The starting design is an 82-residue, four-helix minibinder that sits against a largely helical surface of its target, a DNA-binding HxlR family transcriptional regulator from Nonomuraea.

Target sequence: MLVELGNGPRRFTQLERAIAGISRRMLTVSLRDLERNGLITRTVYPDSPPRVEYATTPLIEDIREPLEALTEWARLAAPAITAARRAYDGSADSHP

Starting design: SSELKEAIEQLAETFETVGKADPEIKEAAKEAYKLFSEKVAELEDEDEEDEEDEALKAALVKILKSVKKNPEAFLELAKLLS

Folding the sequences together gives this model.
Amino acid sequence: MLVELGNGPRRFTQLERAIAGISRRMLTVSLRDLERNGLITRTVYPDSPPRVEYATTPLIEDIREPLEALTEWARLAAPAITAARRAYDGSADSHP
Amino acid sequence: SSELKEAIEQLAETFETVGKADPEIKEAAKEAYKLFSEKVAELEDEDEEDEEDEALKAALVKILKSVKKNPEAFLELAKLLS
């Protein structure tokens, strides 16, 4: 697992590059949801030009164990779930 | 909290459906369910006086719904949190 926010603040483009296959829309929504729920902070530095960074909050440690266990399940199960869903969607009444 | 309990129940149904024949997936599901159930019980036992606990409950609901809806997207989110 890549240690992106756990190792210190990151900018949006650093996160986008570090997380293979993530879309900008998905990353934006995810960061917003995490910030809204207090799991990360968004800091604007008054540099020239301004710099925005994201970092985890201490709240993460309260859910670390269940989160890591769920992540491991998802890592193992996601290929099977994705394949099953693609097969279902592809078997819809189509006009080949 | 009823939203949180519902989210755990729906995740449990997903766990039962996926990977029944794969012992590694089954063990991972059992561990995840155990740890989430323990955290939920801890949060509900403490009552709603703590705003940090309410934020944790809301985050847990979002996490559980995300993994059910799209586990690949959830894995991307998890990389942000690790």

Binder helices 1 to 3 lie along the target stretch from Leu59 to Arg85, with the binder's Phe15, Phe36 and Val67 gathered around target Leu70. Helix 4 meets the same stretch and reaches across to target Ile19, Leu27 and Leu34. All structures and binding outcomes here come from computation, not experiment. Each variant is built on and compared with the best design so far, called the parent.

## Variant 1: A28M and A55E

With A28M and A55E in place, the binder is predicted to bind far worse. In the parent, Ala28 on helix 2 rests against target Trp73, and Ala55 on helix 3 grazes target Leu59. The variant cannot be placed reliably on the target, so there are no new contacts to explain the loss. Neither mutation is kept.

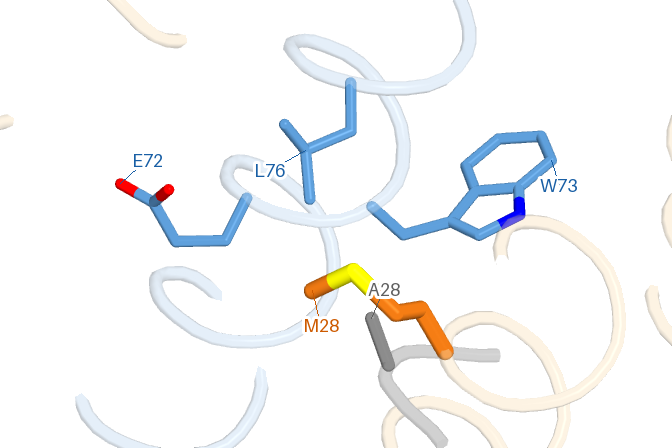
A28M beside target Glu72, Trp73 and Leu76, with the old side chain gray, the new one orange and target residues blue. Dashes in these pictures mark polar contacts in a single prediction; only those that persist from model to model count as bonds in the text.

## Variant 2: E76Y

As a result of E76Y, predicted affinity is essentially neither gained nor lost. Glu76 on binder helix 4 only brushes target Ile19 and Ile22, whereas the tyrosine lies against both and against Gly21. The fuller contact brings no evident benefit here, and the parent stays.

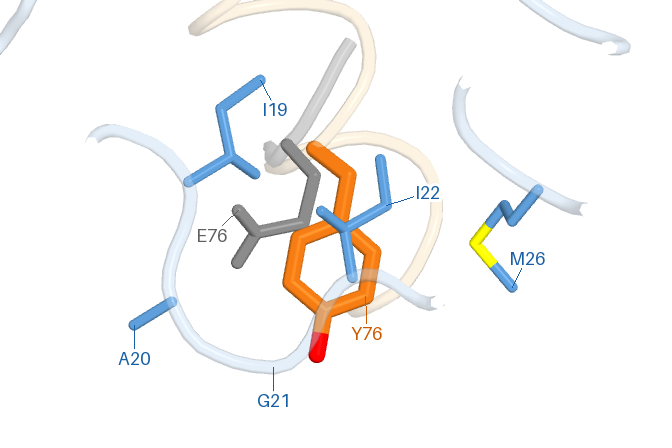
E76Y with target Ile19, Gly21, Ile22 and Met26.

## Variant 3: A28Y and E76M

Given A28Y and E76M, the variant is expected to roughly equal the parent. Binder Tyr28 keeps the alanine's contact with target Trp73 and adds Glu72 and Leu76. Binder Met76 settles against target Ile19 and Gly21, while neighbouring Leu77 loses target Ser30. Position 28 apparently has room for a large side chain, but the pair is not carried forward.

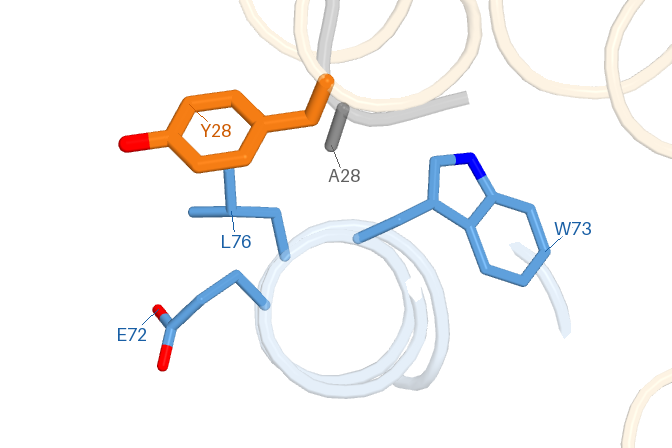
A28Y with target Glu72, Trp73 and Leu76.

## Variant 4: L60I and K62F

If L60I and K62F are applied, modelled binding goes up sharply. Both lie on binder helix 3, where Ile60 meets target Ile63 just as the leucine does. Binder Lys62 sits near the like charge of target Arg36; the phenylalanine instead lies against target Asp33, Asn37 and Leu39. Elsewhere, binder Phe36 gains target Leu67, and binder Leu80 forms a backbone hydrogen bond with target Leu5.

Trading charge repulsion for aromatic packing is the likeliest explanation, although neither mutation is tested alone. This variant becomes the parent.

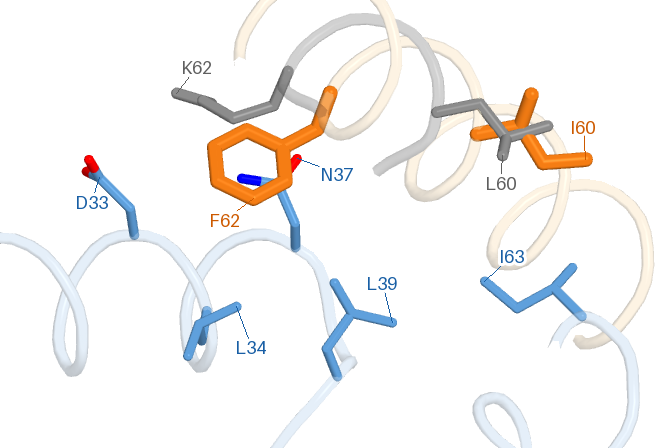
K62F and L60I with target Asp33, Asn37, Leu39 and Ile63.

## Variant 5: A29G

A29G brings no real change from the parent in predicted binding. Ala29 on binder helix 2 makes only glancing contact with target Trp73, and glycine does the same, so the methyl group seems to add little to the interface. The parent is retained.

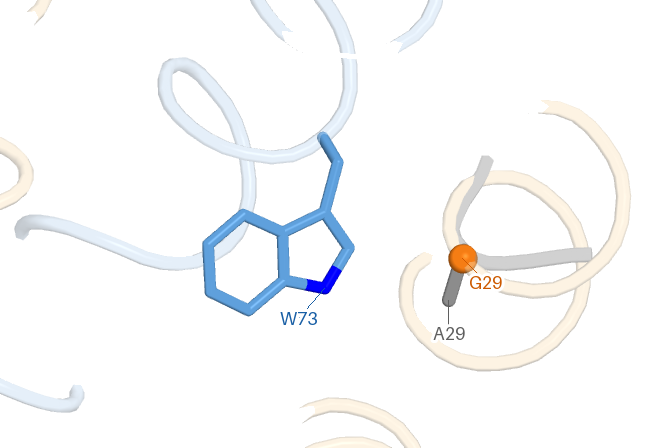
A29G beside target Trp73.

## Variant 6: E76Y

With E76Y in place on the current parent, the binder is predicted to bind better. Where the glutamate skims target Ile19, Ile22 and Met26, the tyrosine nestles against them and Gly21, and hydrogen bonds to the Gly21 backbone. An aromatic ring with a polar tip suits a nonpolar loop with exposed backbone.

The same mutation is neutral in variant 2, where it lacks the Met26 contact and the hydrogen bond, so the helix 3 changes may have altered how helix 4 sits. E76Y is carried forward.

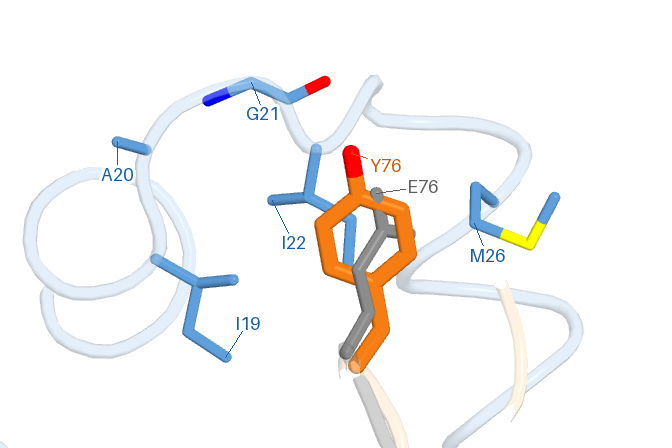
E76Y alongside target Ile19, Ala20, Gly21, Ile22 and Met26.

## Variant 7: A29G and L80I

As a result of A29G and L80I, the binder gains predicted affinity. Its residue 29 remains marginal to target Trp73. On helix 4, Ile80 keeps the backbone hydrogen bond to target Leu5 and the contacts with Ile19, Leu27 and Leu34, but exchanges target Leu15 and Leu31 for packing against Leu5. Binder Val18 loses target Ala77, and binder Leu81 loses target Leu67.

Since A29G alone is neutral on the previous parent, a better fit of isoleucine is the likelier cause, though the contacts show no obvious net gain. Both mutations join the parent.

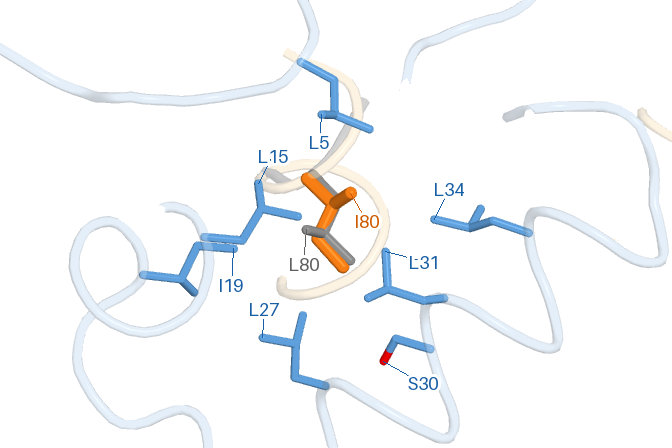
L80I among target Leu5, Leu15, Ile19, Leu27, Leu31 and Leu34.

## Variant 8: A32G and I80K

Given A32G and I80K, the variant is expected to fall far short of the parent. Ala32 on binder helix 2 fits against target Ala69 and Leu70, while glycine hardly reaches Ala69. Binder Lys80 gives up the isoleucine's nonpolar contacts, and its backbone hydrogen bond moves from target Leu5 to Val3. Binder Tyr76 also loses its packing against target Ile19, Gly21 and Ile22. A charge probably suits this leucine-rich patch poorly, but the glycine may contribute too. The parent stands.

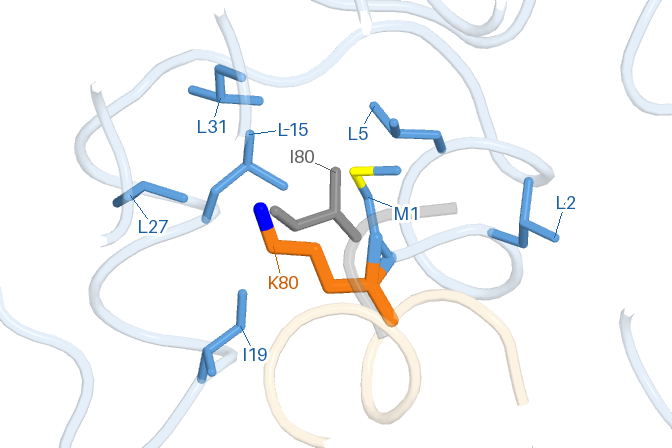
I80K with target Met1, Leu2, Leu5, Ile19 and Leu27.

## Variant 9: A28W and F74N

If A28W and F74N are applied, predicted binding drops steeply. Binder Trp28 adds target Ala69 and Glu72 to the Trp73 contact. On helix 4, however, Phe74 spans target Leu67, Leu70, Thr71 and Ala74, and the small, polar asparagine only grazes Leu70 and Ala74. Binder Phe36 and Ile63 lose target Leu67, and binder Glu72 loses its hydrogen bond to target Thr82. Because position 28 tolerates tyrosine in variant 3, removal of the Phe74 ring is the stronger suspect. Both mutations are dropped.

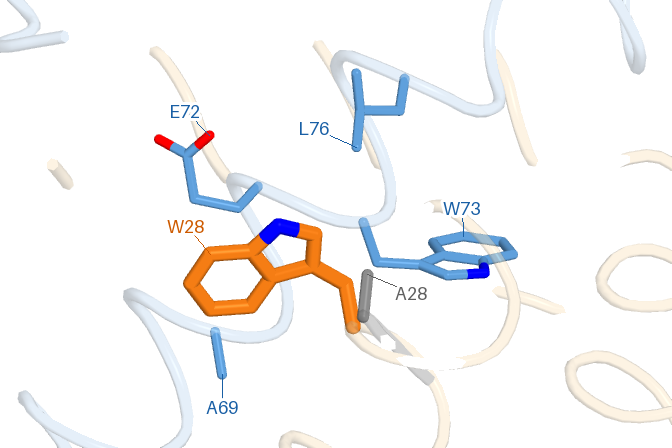
A28W with target Ala69, Glu72, Trp73 and Leu76.

## Variant 10: P71H and K79N

P71H with K79N is a large predicted regression from the parent. Early in binder helix 4, His71 retains the proline's contacts with target Ala78 and Ile81, adds Trp73 and Ala74, and hydrogen bonds to the Ala74 backbone. Binder Asn79 meets target Ile19 as the lysine does. The bond from binder Glu72 to target Thr82 disappears, but the contacts do not explain so large a loss. Proline's rigidity may help set the start of the helix. The parent stays.

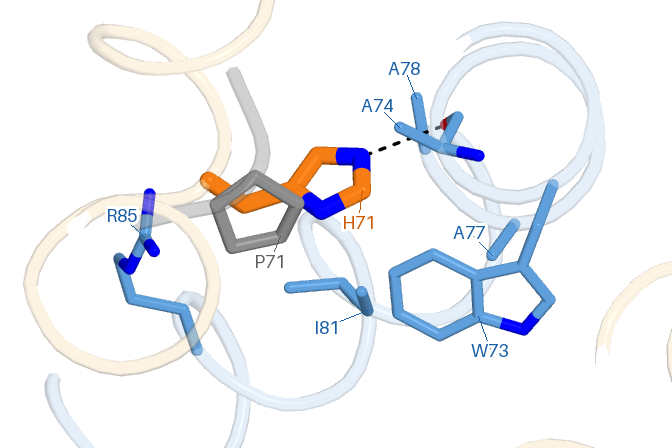
P71H with target Trp73, Ala74, Ala78 and Ile81.

## Variant 11: E24T and Y76L

With E24T and Y76L in place, the binder is expected to bind about as well as before. Thr24 on helix 2 still touches target Leu76 and removes a negative charge near target Glu72. Binder Leu76 holds only target Met26, giving up the tyrosine's loop contacts and hydrogen bond. Either leucine is an adequate substitute or the relieved repulsion offsets a loss. Neither mutation is adopted.

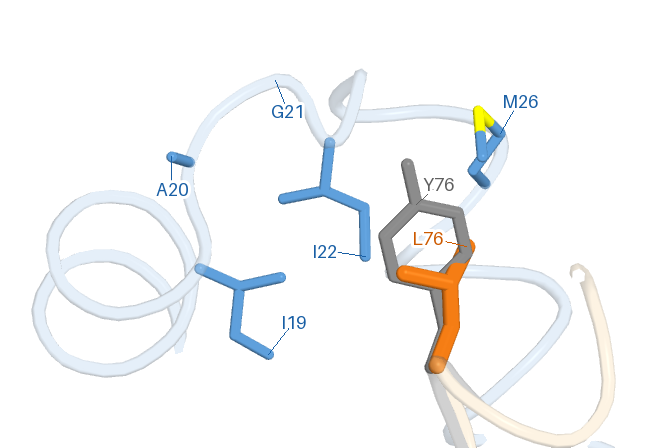
Y76L with target Ile19, Gly21, Ile22 and Met26.

## Variant 12: F62Y and V67Y

As a result of F62Y and V67Y, much predicted affinity is lost. On binder helix 3, Tyr62 keeps target Asn37 and Leu39 but loses Asp33, while Tyr67 keeps target Trp73 but loses Leu70. Binder Glu52 ends up near the like charge of target Asp62, and the hydrogen bond to target Thr82 breaks. Tyrosine may be too bulky for the valine's place, or the added hydroxyl may unsettle position 62. The parent is unchanged.

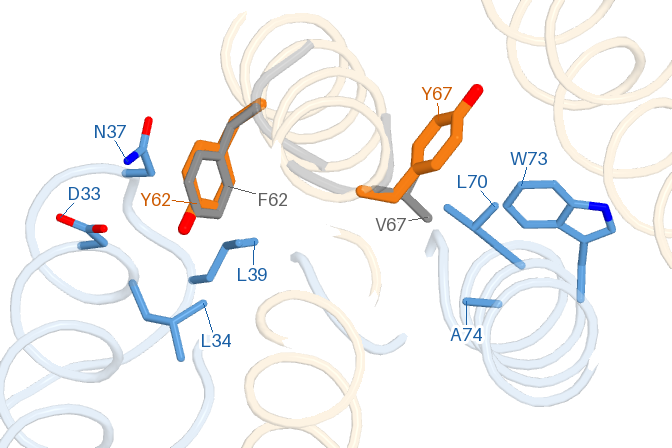
F62Y and V67Y with target Asp33, Asn37, Leu39, Leu70 and Trp73.

## Variant 13: A55M and S82R

Given A55M and S82R, the variant is expected to match the parent. Met55 on binder helix 3 makes fuller contact with target Leu59 than alanine does. At the binder's C-terminus, Arg82 keeps the serine's backbone hydrogen bond to target Gly6, which needs no particular side chain. Both positions appear tolerant, and the parent stays.

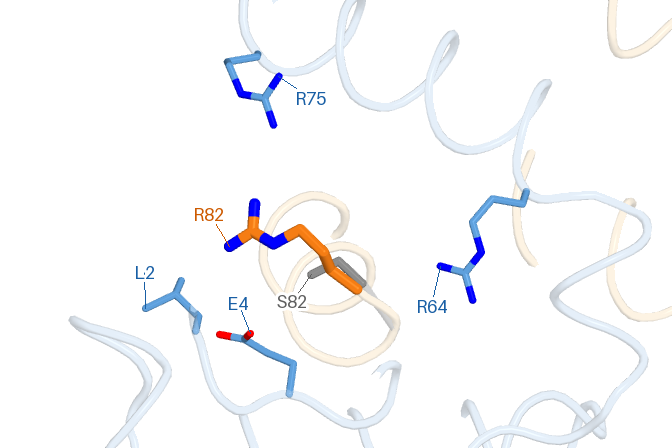
S82R with target Leu2, Glu4, Arg64 and Arg75.

## Variant 14: F36I and L81E

If F36I and L81E are applied, computed binding falls a long way. Phe36 on binder helix 2 covers target Pro66, Leu67 and Leu70, but isoleucine reaches only Leu70. Leu81 on helix 4 rests against target Leu34 and Ile60, whereas glutamate finds no stable partner. The helix seems to shift, forming backbone hydrogen bonds with target Met1 and Leu2 while binder Pro71 leaves target Ile81. Both the missing ring and the charge at a nonpolar site could be costly, and neither mutation is kept.

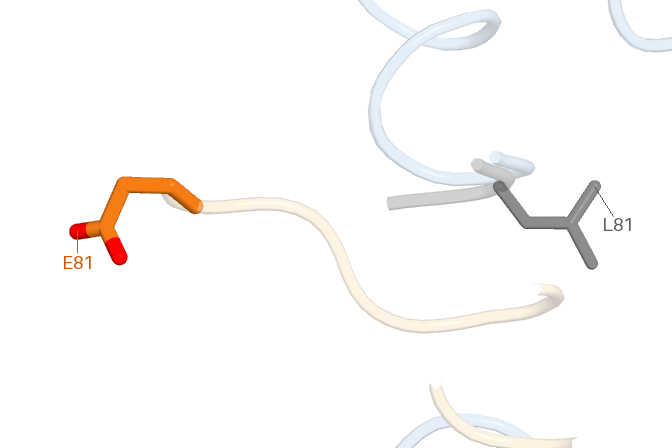
L81E, with the old binder laid onto the new pose and no target residue near enough to draw.

## Variant 15: A59I and A78L

A59I with A78L is a step back from the parent in modelled binding. Ile59 on binder helix 3 adds target Leu59 to its Leu39 contact, and residue 78 on helix 4 moves from target Thr71 to Leu70. Some contacts form elsewhere, but binder Ile63 loses target Leu67, binder Val67 loses target Leu70, and the hydrogen bond to target Thr82 goes. The larger side chains may prop apart surfaces that alanine lets meet. The parent keeps both alanines.

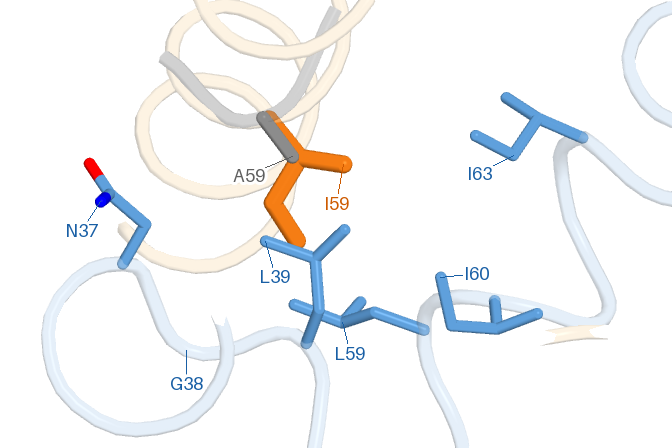
A59I with target Leu39, Leu59, Ile60 and Ile63.

## Variant 16: I63V and Y76E

With I63V and Y76E in place, the binder is predicted to bind worse. Shortening Ile63 on helix 3 preserves contact with target Leu67 but loses Leu39. Binder Glu76 merely brushes target Ile19 and Ile22, without the tyrosine's packing or its bond to Gly21. This reverses the mutation of variant 6, which could account for the decline, leaving the valine's share unclear. The parent stands.

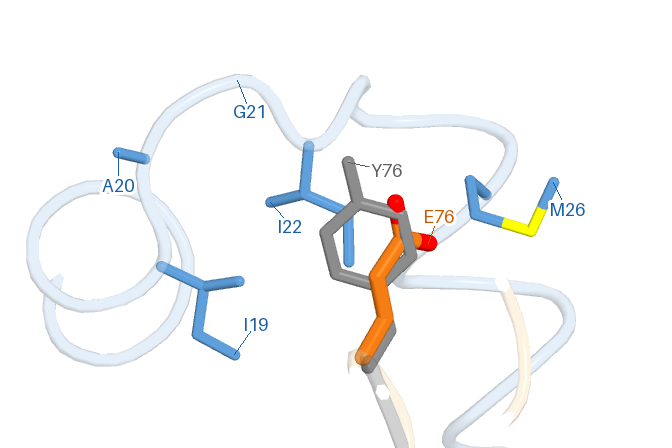
Y76E with target Ile19, Gly21, Ile22 and Met26.

## Variant 17: L11K and A32L

As a result of L11K and A32L, predicted affinity is greatly reduced. Leu11 on binder helix 1 lightly touches target Leu70, and lysine makes no lasting contact. Binder Leu32 adds target Trp73 to Ala69 and Leu70, but nearby Phe36 loses target Leu67. The contacts explain little of the drop; leucine may crowd the interface, or lysine may disturb the binder's own core. Neither is retained.

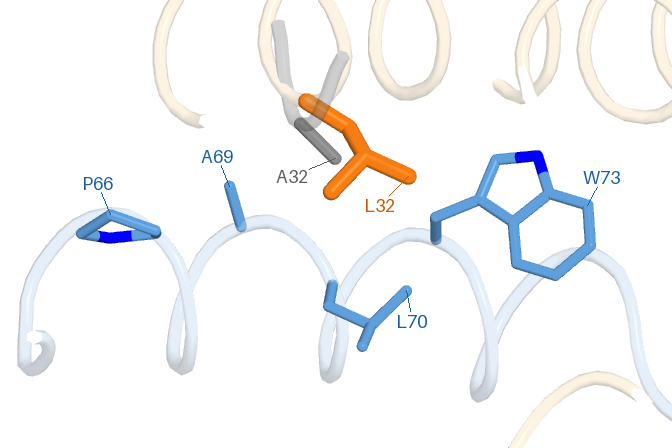
A32L with target Pro66, Ala69, Leu70 and Trp73.

## Variant 18: E52F and Y76E

Given E52F and Y76E, the variant is expected to fall short of the parent. On binder helix 3, Glu52 scarcely meets target Leu59, while phenylalanine lies across Pro58, Leu59 and Asp62. Binder Glu76 again forfeits the tyrosine's packing and hydrogen bond, only skimming target Ile22 and Met26. The new helix 3 contacts apparently do not compensate, and the parent stays.

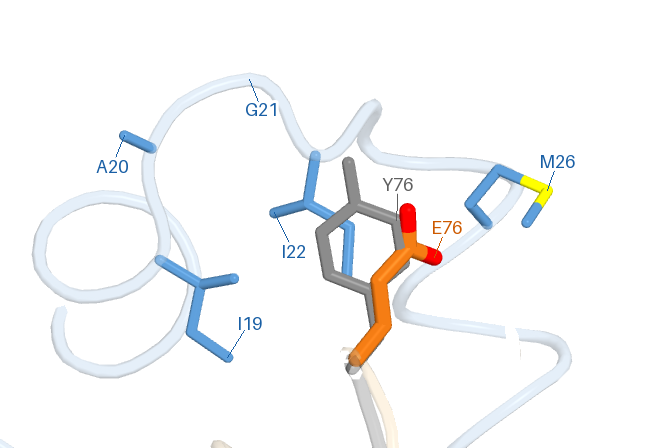
Y76E near target Ile19, Ala20, Gly21, Ile22 and Met26.

## The final design

The best design overall is variant 7, which carries A29G, L60I, K62F, E76Y and L80I. It is predicted to bind far better than the starting design, and its interface is modelled with confidence.

Final sequence: SSELKEAIEQLAETFETVGKADPEIKEAGKEAYKLFSEKVAELEDEDEEDEEDEALKAAIVFILKSVKKNPEAFLYLAKILS

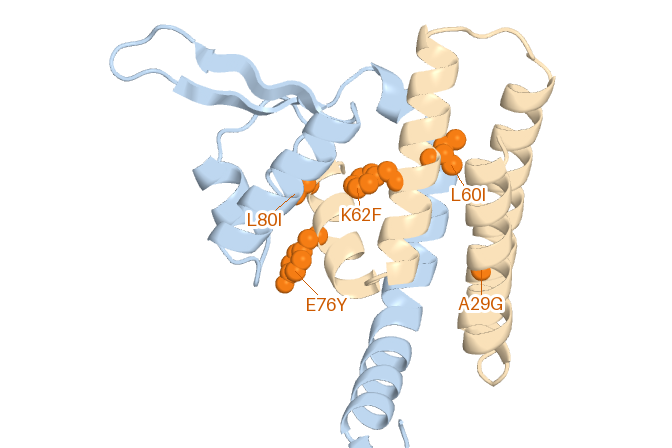
The whole final complex, with the target pale blue, the binder pale orange and side chains that differ from the start as orange spheres.

## What this target wants

The predictions favor a closely fitted nonpolar surface around target Leu67, Leu70 and Trp73, supplied by binder Phe15, Phe36, Ile63, Val67 and Phe74. They also favor phenylalanine at binder position 62, against target Asp33, Asn37 and Leu39, and aliphatic side chains at 80 and 81, around target Leu34. Once Ile60 and Phe62 are present, tyrosine is preferred to glutamate at binder position 76, though leucine may serve. Binder Pro71 and the hydrogen bond from Glu72 to target Thr82 look worth preserving, since every variant that loses this bond has weaker predicted binding.

Most mutations come in pairs, so the cautions are inferences. On the binder, the predictions argue against charges at 11, 80 and 81, removal of the rings at 36 and 74, replacement of Ala32, and extra bulk at 59, 67 and 78. Added contacts alone often bring no predicted gain; the favored side chains fit their patch of the target while leaving the central packing in place.